# Substitutions in a minibinder against a HAD-IA family hydrolase

The starting design was a 69-residue helical minibinder with arginine-rich ends and an aspartate-rich loop between its second and third helices. It could not be placed reliably on its target, a HAD-IA family hydrolase from Candidatus Lokiarchaeota archaeon. All structures and binding outcomes here were computed, not measured.

Target sequence: MEDGIAFVFDLDGTLINSTEIGDKIEKEIYKKFNIEIDESTEKEIEELTFEIVQGENRRNLGRELMWAIFKKLGLNFFQRLQALYISAKIFKRENKQVDLYDGVREMFNFLDSKGYPYAIATTSSRGEAKDRLSKFSDVFKKLEGKIITRSDVENLKPDPESIQKASEIMKVPLNKIVMVGDMHSDILMGKNVNAYTIAVLTGIFSREMFEVYNPDLILDSVAKIPQNIEIIKQKIANS

Starting binder sequence: RRRRRRREIKELVKEIKELAKELGDAKAMYYVTVIVVIAESDDDDDDVEFILMLLRRLLRRLRRRRRRR

In silico complex, binder last:
Amino acid sequence: MEDGIAFVFDLDGTLINSTEIGDKIEKEIYKKFNIEIDESTEKEIEELTFEIVQGENRRNLGRELMWAIFKKLGLNFFQRLQALYISAKIFKRENKQVDLYDGVREMFNFLDSKGYPYAIATTSSRGEAKDRLSKFSDVFKKLEGKIITRSDVENLKPDPESIQKASEIMKVPLNKIVMVGDMHSDILMGKNVNAYTIAVLTGIFSREMFEVYNPDLILDSVAKIPQNIEIIKQKIANS
Amino acid sequence: RRRRRRREIKELVKEIKELAKELGDAKAMYYVTVIVVIAESDDDDDDVEFILMLLRRLLRRLRRRRRRR
Repeated sequence: MEDGIAFVFDLDGTLINSTEIGDKIEKEIYKKFNIEIDESTEKEIEELTFEIVQGENRRNLGRELMWAIFKKLGLNFFQRLQALYISAKIFKRENKQVDLYDGVREMFNFLDSKGYPYAIATTSSRGEAKDRLSKFSDVFKKLEGKIITRSDVENLKPDPESIQKASEIMKVPLNKIVMVGDMHSDILMGKNVNAYTIAVLTGIFSREMFEVYNPDLILDSVAKIPQNIEIIKQKIANS
Repeated sequence: RRRRRRREIKELVKEIKELAKELGDAKAMYYVTVIVVIAESDDDDDDVEFILMLLRRLLRRLRRRRRRR
């Protein structure tokens, strides 16, 4: 193992473009129930979503969020049940149709060429992660046995449990791990164990939003890792 | 353990189906099926407490209807 460093990646919004699934669900629900909302309600939904996304990770967050949003949209109890049913079907369909971000394969090929181990730490369930990787058998093969999902931990990000499990699987100390993610909880998790932290801008967080969490590096995408490898190595060696 | 919660879901679904059939409540029969489909998409039972809440609300509505009959 050259340099002794390894990478832990988030999945959604970091390697795969799954952030648009929510927008697709929203559009189909609005169409199904002939919903038009005013600016005030739109702001309330945006604020609720943002507060929940930036809050503590919880196992049941997605369905509770959808339930709360559907209530704010004026759906009654039975309409909300129907909306949840429709949402689940869209989610299952769309999970199998997500794409890798540009440059992800090239980035993994680079890590392989350097002999750097890597693993996934995701808040997605095992089934969701499998579905989202299902059409990328080459990438999935590289990750076999190295995907730590919500199903594999008791404590969700920013709790360090998933990165600690990744460290164990890869047999690399935590201070030699590069934690790469698109959410604040990825950065906080890495900071909690003194790992090197890279924020990527392929999710919903802007550069300005990330600055308050003090990531060690902010990149437009994981595709920028190879050209920044020497900076990353130097910072880890000096820490 | 999550297995205990799955058993509780099954028991509530059975009770709801029996009561909906007794009352001839086709709408409740349909929506218990919807809740079951939602629960079957719940990988690792991450939404179990939410599913239980939905089932209990549906059962409560059916029990109120039976009392008025």

Each trial modified the baseline, the best design up to that point. Residues belong to the binder unless assigned to the target.

## Trial 1: aspartate 46 to asparagine, leucine 54 to valine

After the change to Asn46 and Val54, predicted affinity was lower. The substitutions removed a loop charge and shortened a hydrophobic side chain in helix 3, but neither design was placed reliably enough for contacts to explain the decline. The baseline was unchanged.

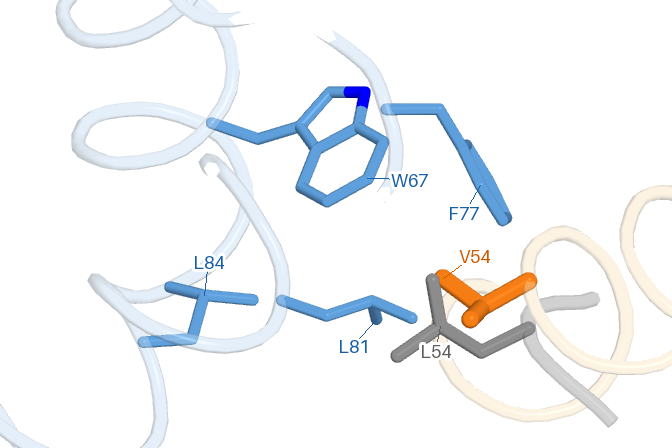
Leucine 54 to valine near target Trp67, Phe77 and Leu81, with the old side chain gray, the new one orange and target residues blue. Throughout, dashed lines are the polar contacts of just the one model drawn; the text follows the consensus of the predictions, so the two can differ.

## Trial 2: lysine 27 to methionine, aspartate 46 to tyrosine, phenylalanine 50 to methionine

The model indicated that Met27, Tyr46 and Met50 together weakened the interface. Helix 2 and the loop each lost a charge, and helix 3 lost an aromatic ring. Placement remained uncertain, leaving the cause unclear, and the variant was dropped.

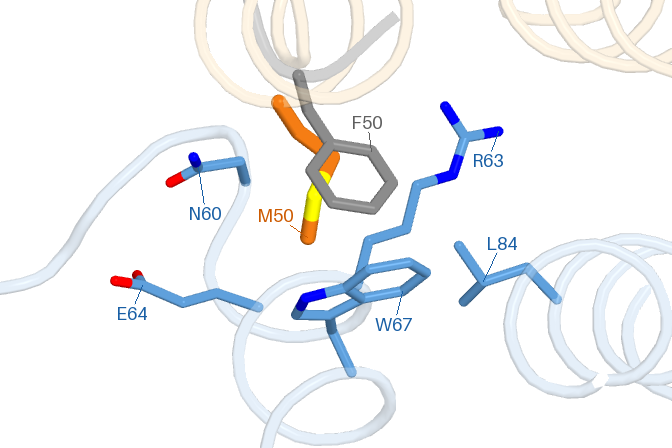
Phenylalanine 50 to methionine near target Arg63, Trp67 and Leu84.

## Trial 3: aspartate 47 to tryptophan, phenylalanine 50 to arginine

What Trp47 and Arg50 did to predicted binding was to reduce it. A bulky ring replaced a loop acid, and a positive charge replaced the helix 3 ring. There were again no dependable contacts to interpret, and the starting design remained the baseline.

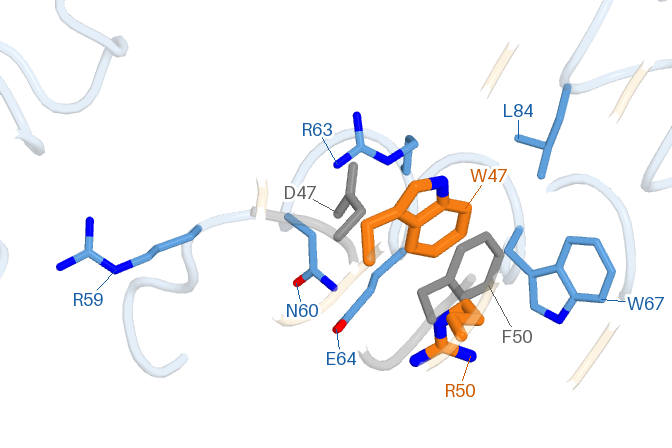
Aspartate 47 to tryptophan and phenylalanine 50 to arginine near target Asn60, Arg63 and Trp67.

## Trial 4: tyrosine 31 to phenylalanine, arginine 61 to phenylalanine

Set against the baseline, the Phe31/Phe61 variant was predicted to bind more tightly. A defined arrangement emerged, with Phe31 in helix 2 against target Phe78 and Leu81, and Phe61 in helix 3 also against target Phe78. This hydrophobic patch plausibly suited nonpolar rings, although the two contributions could not be separated. Both substitutions were carried forward.

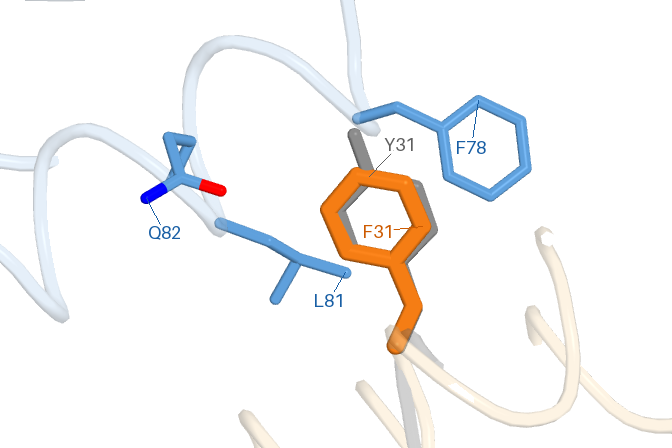
Tyrosine 31 to phenylalanine near target Phe78, Leu81 and Gln82.

## Trial 5: arginine 1 to serine, phenylalanine 31 to tyrosine, valine 34 to phenylalanine

With Ser1, Tyr31 and Phe34 in place, computed affinity was higher. Position 1 made no lasting contact, and the restored Tyr31 kept the same partners as Phe31. In helix 2, Val34 had touched target Tyr85, whereas Phe34 also reached target Gln82, so wider coverage may have helped. The Ser41 backbone gained a hydrogen bond to target Arg63, while Tyr30 lost its hold on target Gln82 and Leu58 its packing with target Phe78. This variant became the baseline.

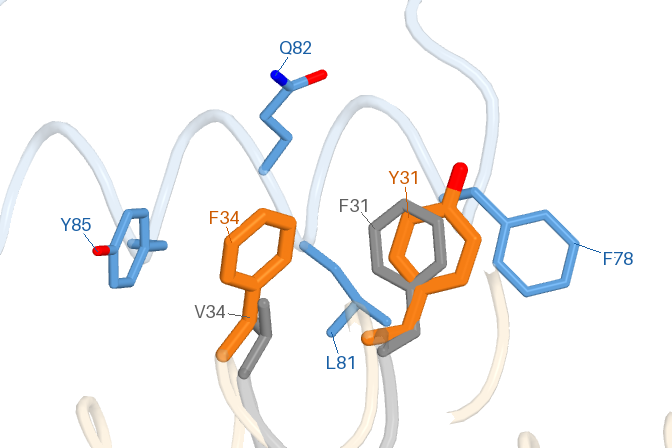
Phenylalanine 31 to tyrosine and valine 34 to phenylalanine near target Phe78, Leu81, Gln82 and Tyr85.

## Trial 6: alanine 28 to glycine, aspartate 43 to glutamate

According to the model, Gly28 and Glu43 left the interface about as strong as before. Position 28, in helix 2, made no steady target contact. In the loop, the longer Glu43 retained the aspartate's hydrogen bond and packing with target Ser125 and added a hydrogen bond to the backbone of target Gly127. Asp46, however, lost its packing against target Arg150. Neither substitution was retained.

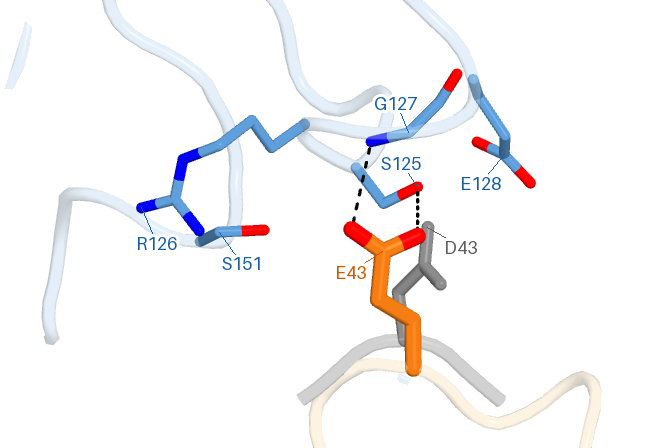
Aspartate 43 to glutamate near target Ser125, Arg126 and Gly127.

## Trial 7: tyrosine 31 to histidine, phenylalanine 34 to tyrosine, isoleucine 35 to lysine

The predicted effect of His31, Tyr34 and Lys35 was a large reduction in binding. The original helix 2 residues had covered target Phe78, Leu81, Gln82 and Tyr85, but the variant could not be positioned reliably. Each replacement was more polar, and a lysine charge where Ile35 had met target Leu81 was plausibly costly. The baseline stood.

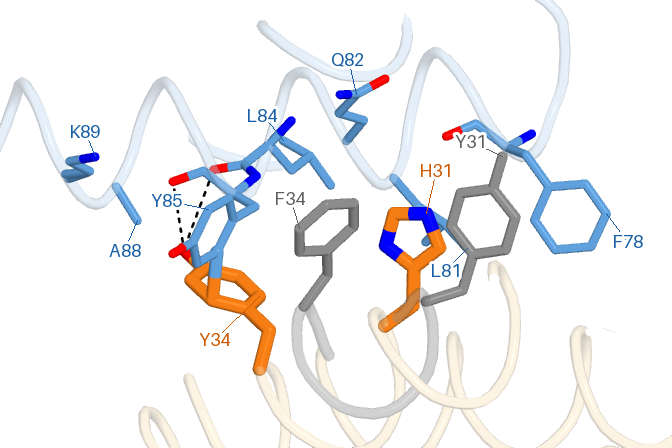
Tyrosine 31 to histidine and phenylalanine 34 to tyrosine near target Phe78, Leu81 and Tyr85.

## Trial 8: isoleucine 38 to valine, alanine 39 to tyrosine

The Val38/Tyr39 variant and the baseline were predicted to bind about equally. Ile38 in helix 2 had rested against target Leu84 and Tyr85; the smaller valine kept the former and met target Arg63 instead of the latter. Position 39 made no lasting contact with either side chain, and Asp43 lost its packing with target Ser125. The changes appeared tolerable but were not adopted.

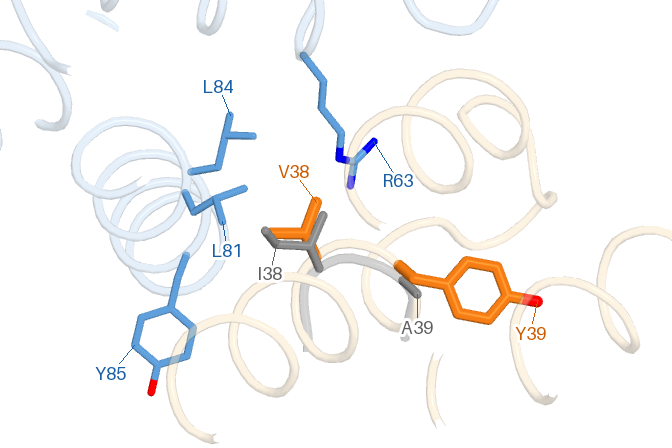
Isoleucine 38 to valine and alanine 39 to tyrosine near target Arg63, Leu84 and Tyr85.

## Trial 9: tyrosine 31 to isoleucine, arginine 57 to glutamate

After Ile31 and Glu57 were introduced, predicted affinity was far lower. Arg57 in helix 3 had lain against target Phe77, close to the like charge of target Arg80. Reversing that charge might have seemed attractive, yet the variant had no dependable placement. Losing the arginine's packing, the Tyr31 ring against target Phe78 and Leu81, or both could have been responsible. The pair was discarded.

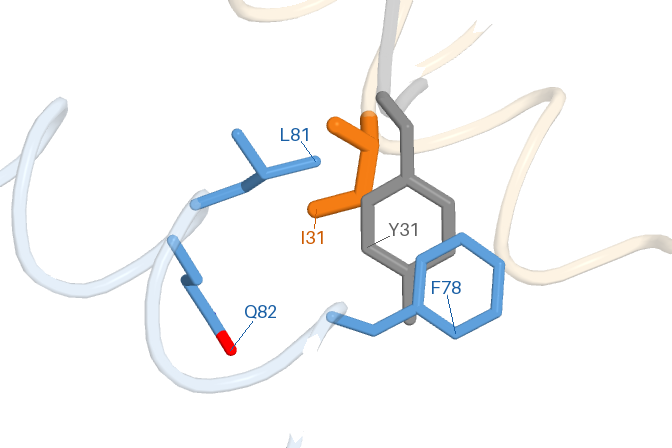
Tyrosine 31 to isoleucine near target Phe78 and Leu81.

## Trial 10: isoleucine 35 to phenylalanine, aspartate 43 to glutamine

The model suggested that Phe35 and Gln43 greatly weakened the interface. Ile35 had contacted target Leu81 and Asp43 had hydrogen-bonded to target Ser125, but the variant's position was uncertain. The ring may have crowded the helix 2 contact, or the neutral amide may have served the loop less well than an acid. Neither was kept.

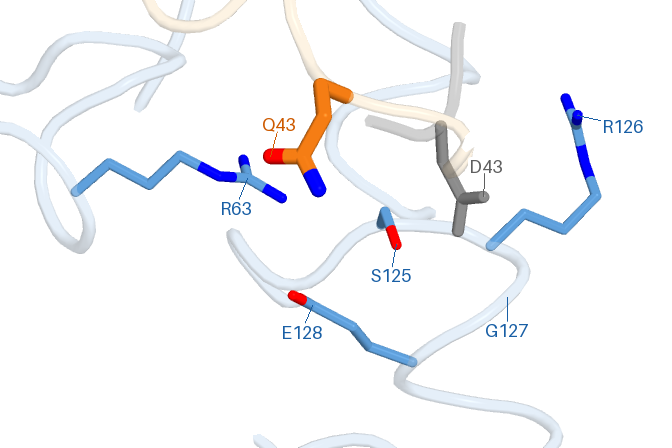
Aspartate 43 to glutamine near target Ser125 and Gly127, with the variant laid onto the earlier design's pose.

## Trial 11: leucine 54 to glutamate, leucine 58 to methionine

What Glu54 and Met58 did to modelled binding was to reduce it sharply. Leu54 in helix 3 had nestled among target Trp67, Phe77 and Leu81, while Leu58 only grazed target Phe77 and Phe78. The variant lacked a reliable placement and was dropped. A charge in that hydrophobic cluster was the likelier cause, although it was not tested alone.

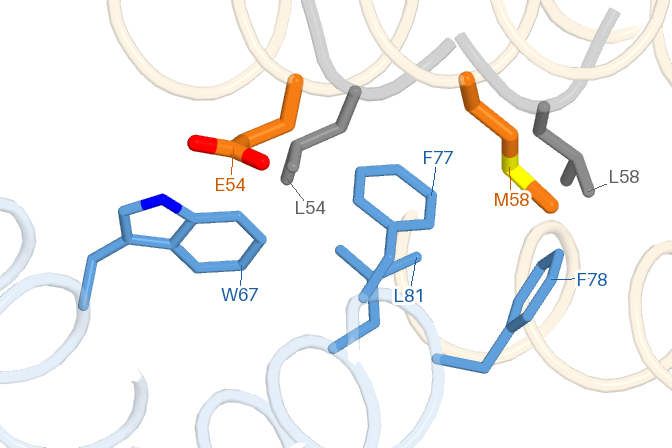
Leucine 54 to glutamate and leucine 58 to methionine near target Trp67, Phe77, Phe78 and Leu81.

## Trial 12: aspartate 43 to glutamate, arginine 65 to lysine

Compared with the baseline, the Glu43/Lys65 variant was expected to bind more tightly. Glu43 again held target Ser125 and reached the backbone of target Gly127, while position 65 in helix 3 had no steady partner. Asp47 gained a hydrogen bond to target Asn60, although Ser41 lost its hydrogen bonding to target Arg63 and Asp46 its packing with target Arg150. The longer acid may have helped, with Gly28 masking the benefit in trial 6, but Lys65 could also have contributed. Both were carried forward.

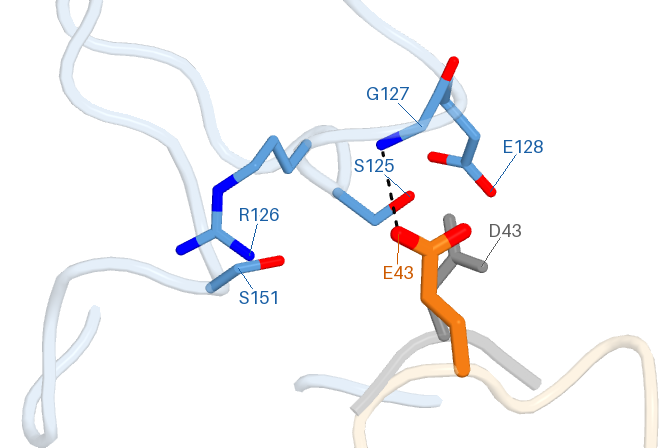
Aspartate 43 to glutamate near target Ser125, Gly127 and Glu128.

## Trial 13: lysine 17 to arginine, alanine 28 to glycine

With Arg17 and Gly28, computed affinity was lower. Neither position, in helices 1 and 2 respectively, made steady target contact before or after, so contacts did not explain the result. Glycine's flexibility may have destabilized helix 2. The baseline was retained.

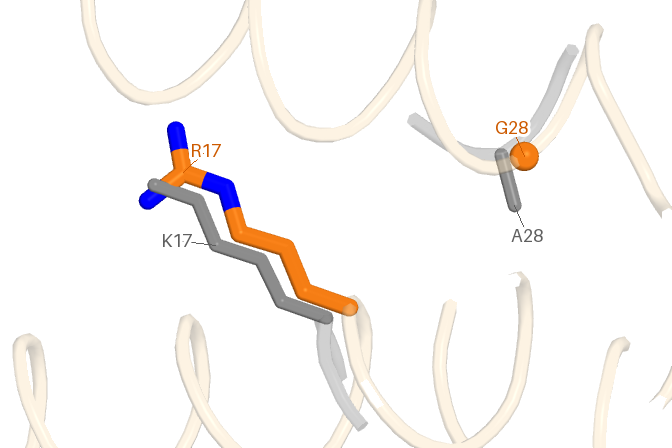
Lysine 17 to arginine and alanine 28 to glycine, with no target residue close enough to be drawn.

## Trial 14: tyrosine 31 to glutamate, phenylalanine 34 to leucine

In the model, Glu31 and Leu34 weakened the interface severely. Glu31 kept target Phe78 and Leu81 as neighbors and added target Phe77, while Leu34 touched target Leu81, Gln82 and Tyr85, as Phe34 had in this baseline. Among other shifts, Ile38 left target Tyr85 and Asp47 lost its hydrogen bond to target Asn60. Persisting contacts probably concealed poorer chemistry, with an acid against a hydrophobic surface and both rings gone. The variant was set aside.

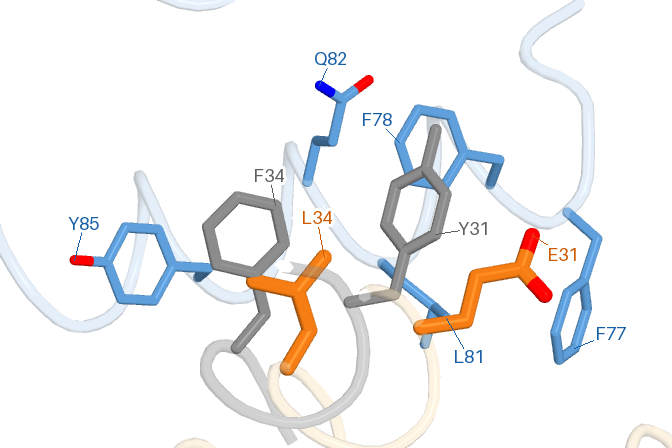
Tyrosine 31 to glutamate and phenylalanine 34 to leucine near target Phe77, Phe78, Leu81 and Tyr85.

## Trial 15: glutamate 43 to valine, aspartate 44 to glutamate

The effect of Val43 and Glu44 on predicted binding was a steep reduction, and the placement became uncertain. Valine's side chain could not reproduce the hydrogen bonds from Glu43 to target Ser125 and Gly127. Lengthening Asp44 may also have disturbed its hydrogen bond to target Ser151. The baseline loop was kept.

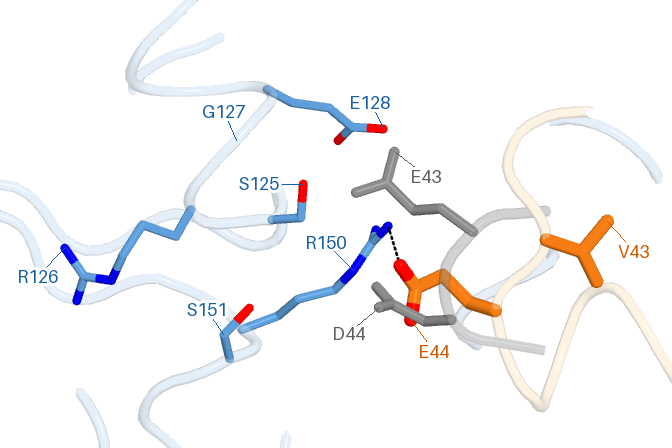
Glutamate 43 to valine and aspartate 44 to glutamate near target Ser125, Gly127 and Ser151.

## Trial 16: threonine 33 to asparagine, leucine 52 to isoleucine

Against the baseline, the Asn33/Ile52 variant was predicted to bind more tightly. Neither position, in helices 2 and 3 respectively, held a steady target contact in either design, so the contacts left the gain unexplained. Both substitutions entered the baseline.

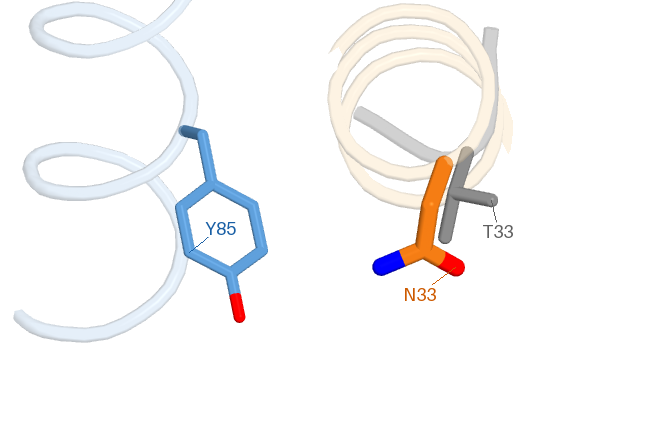
Threonine 33 to asparagine near target Tyr85.

## Trial 17: alanine 28 to glycine, aspartate 45 to glycine

After Gly28 and Gly45 were introduced, predicted affinity was much lower. Neither position had a steady target partner before or after, but Asp47 lost its hydrogen bond to target Asn60. Added flexibility in helix 2 and the loop may have loosened the binding surface. The variant was not adopted.

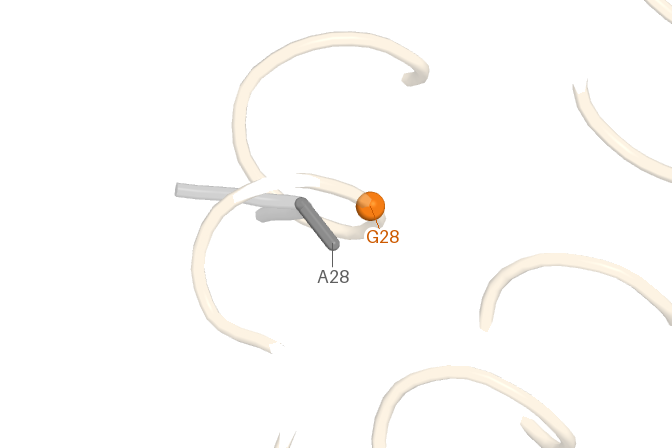
Alanine 28 to glycine, with no target residue close enough to be drawn.

## The final design and the target's preferences

The best design came from trial 16. It had a confidently modelled interface and far better predicted binding than the start, from which it differed by Ser1, Asn33, Phe34, Glu43, Ile52, Phe61 and Lys65.

Final binder sequence: SRRRRRREIKELVKEIKELAKELGDAKAMYYVNFIVVIAESDEDDDDVEFIIMLLRRLLRFLRRKRRRR

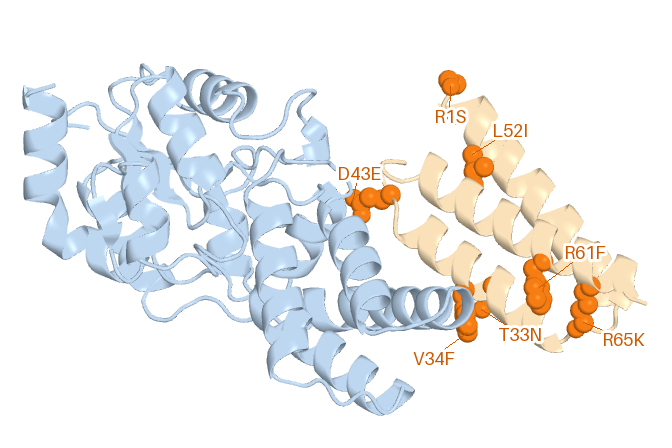
The final complex, with the target pale blue, the binder pale orange and side chains that differ from the start shown as orange spheres.

The predictions favored a broad hydrophobic face formed by helices 2 and 3. Aromatic residues at 31 and 61 met target Phe78, and Phe34 covered target Gln82 and Tyr85. Aliphatic residues at 35, 37 and 38 lined the target's Leu81, Leu84 and Tyr85. Phe50 and Leu54 both met target Trp67, while Arg57 lay against target Phe77 despite the nearby like charge.

They also favored an acidic loop facing the target's polar and basic residues. Glu43 hydrogen-bonded to target Ser125 and Gly127, Asp44 to target Ser151, and Asp47 to target Asn60. Asp46 and Asp47 formed salt bridges with target Arg150 and Arg63, respectively.

Because substitutions were always tested in combination, the cautions remained inferences. The predictions argued against charges at 31, 35 or 54, losing the rings at 31, 34 or 50, removing loop acids, and placing glycine at 28 or 45.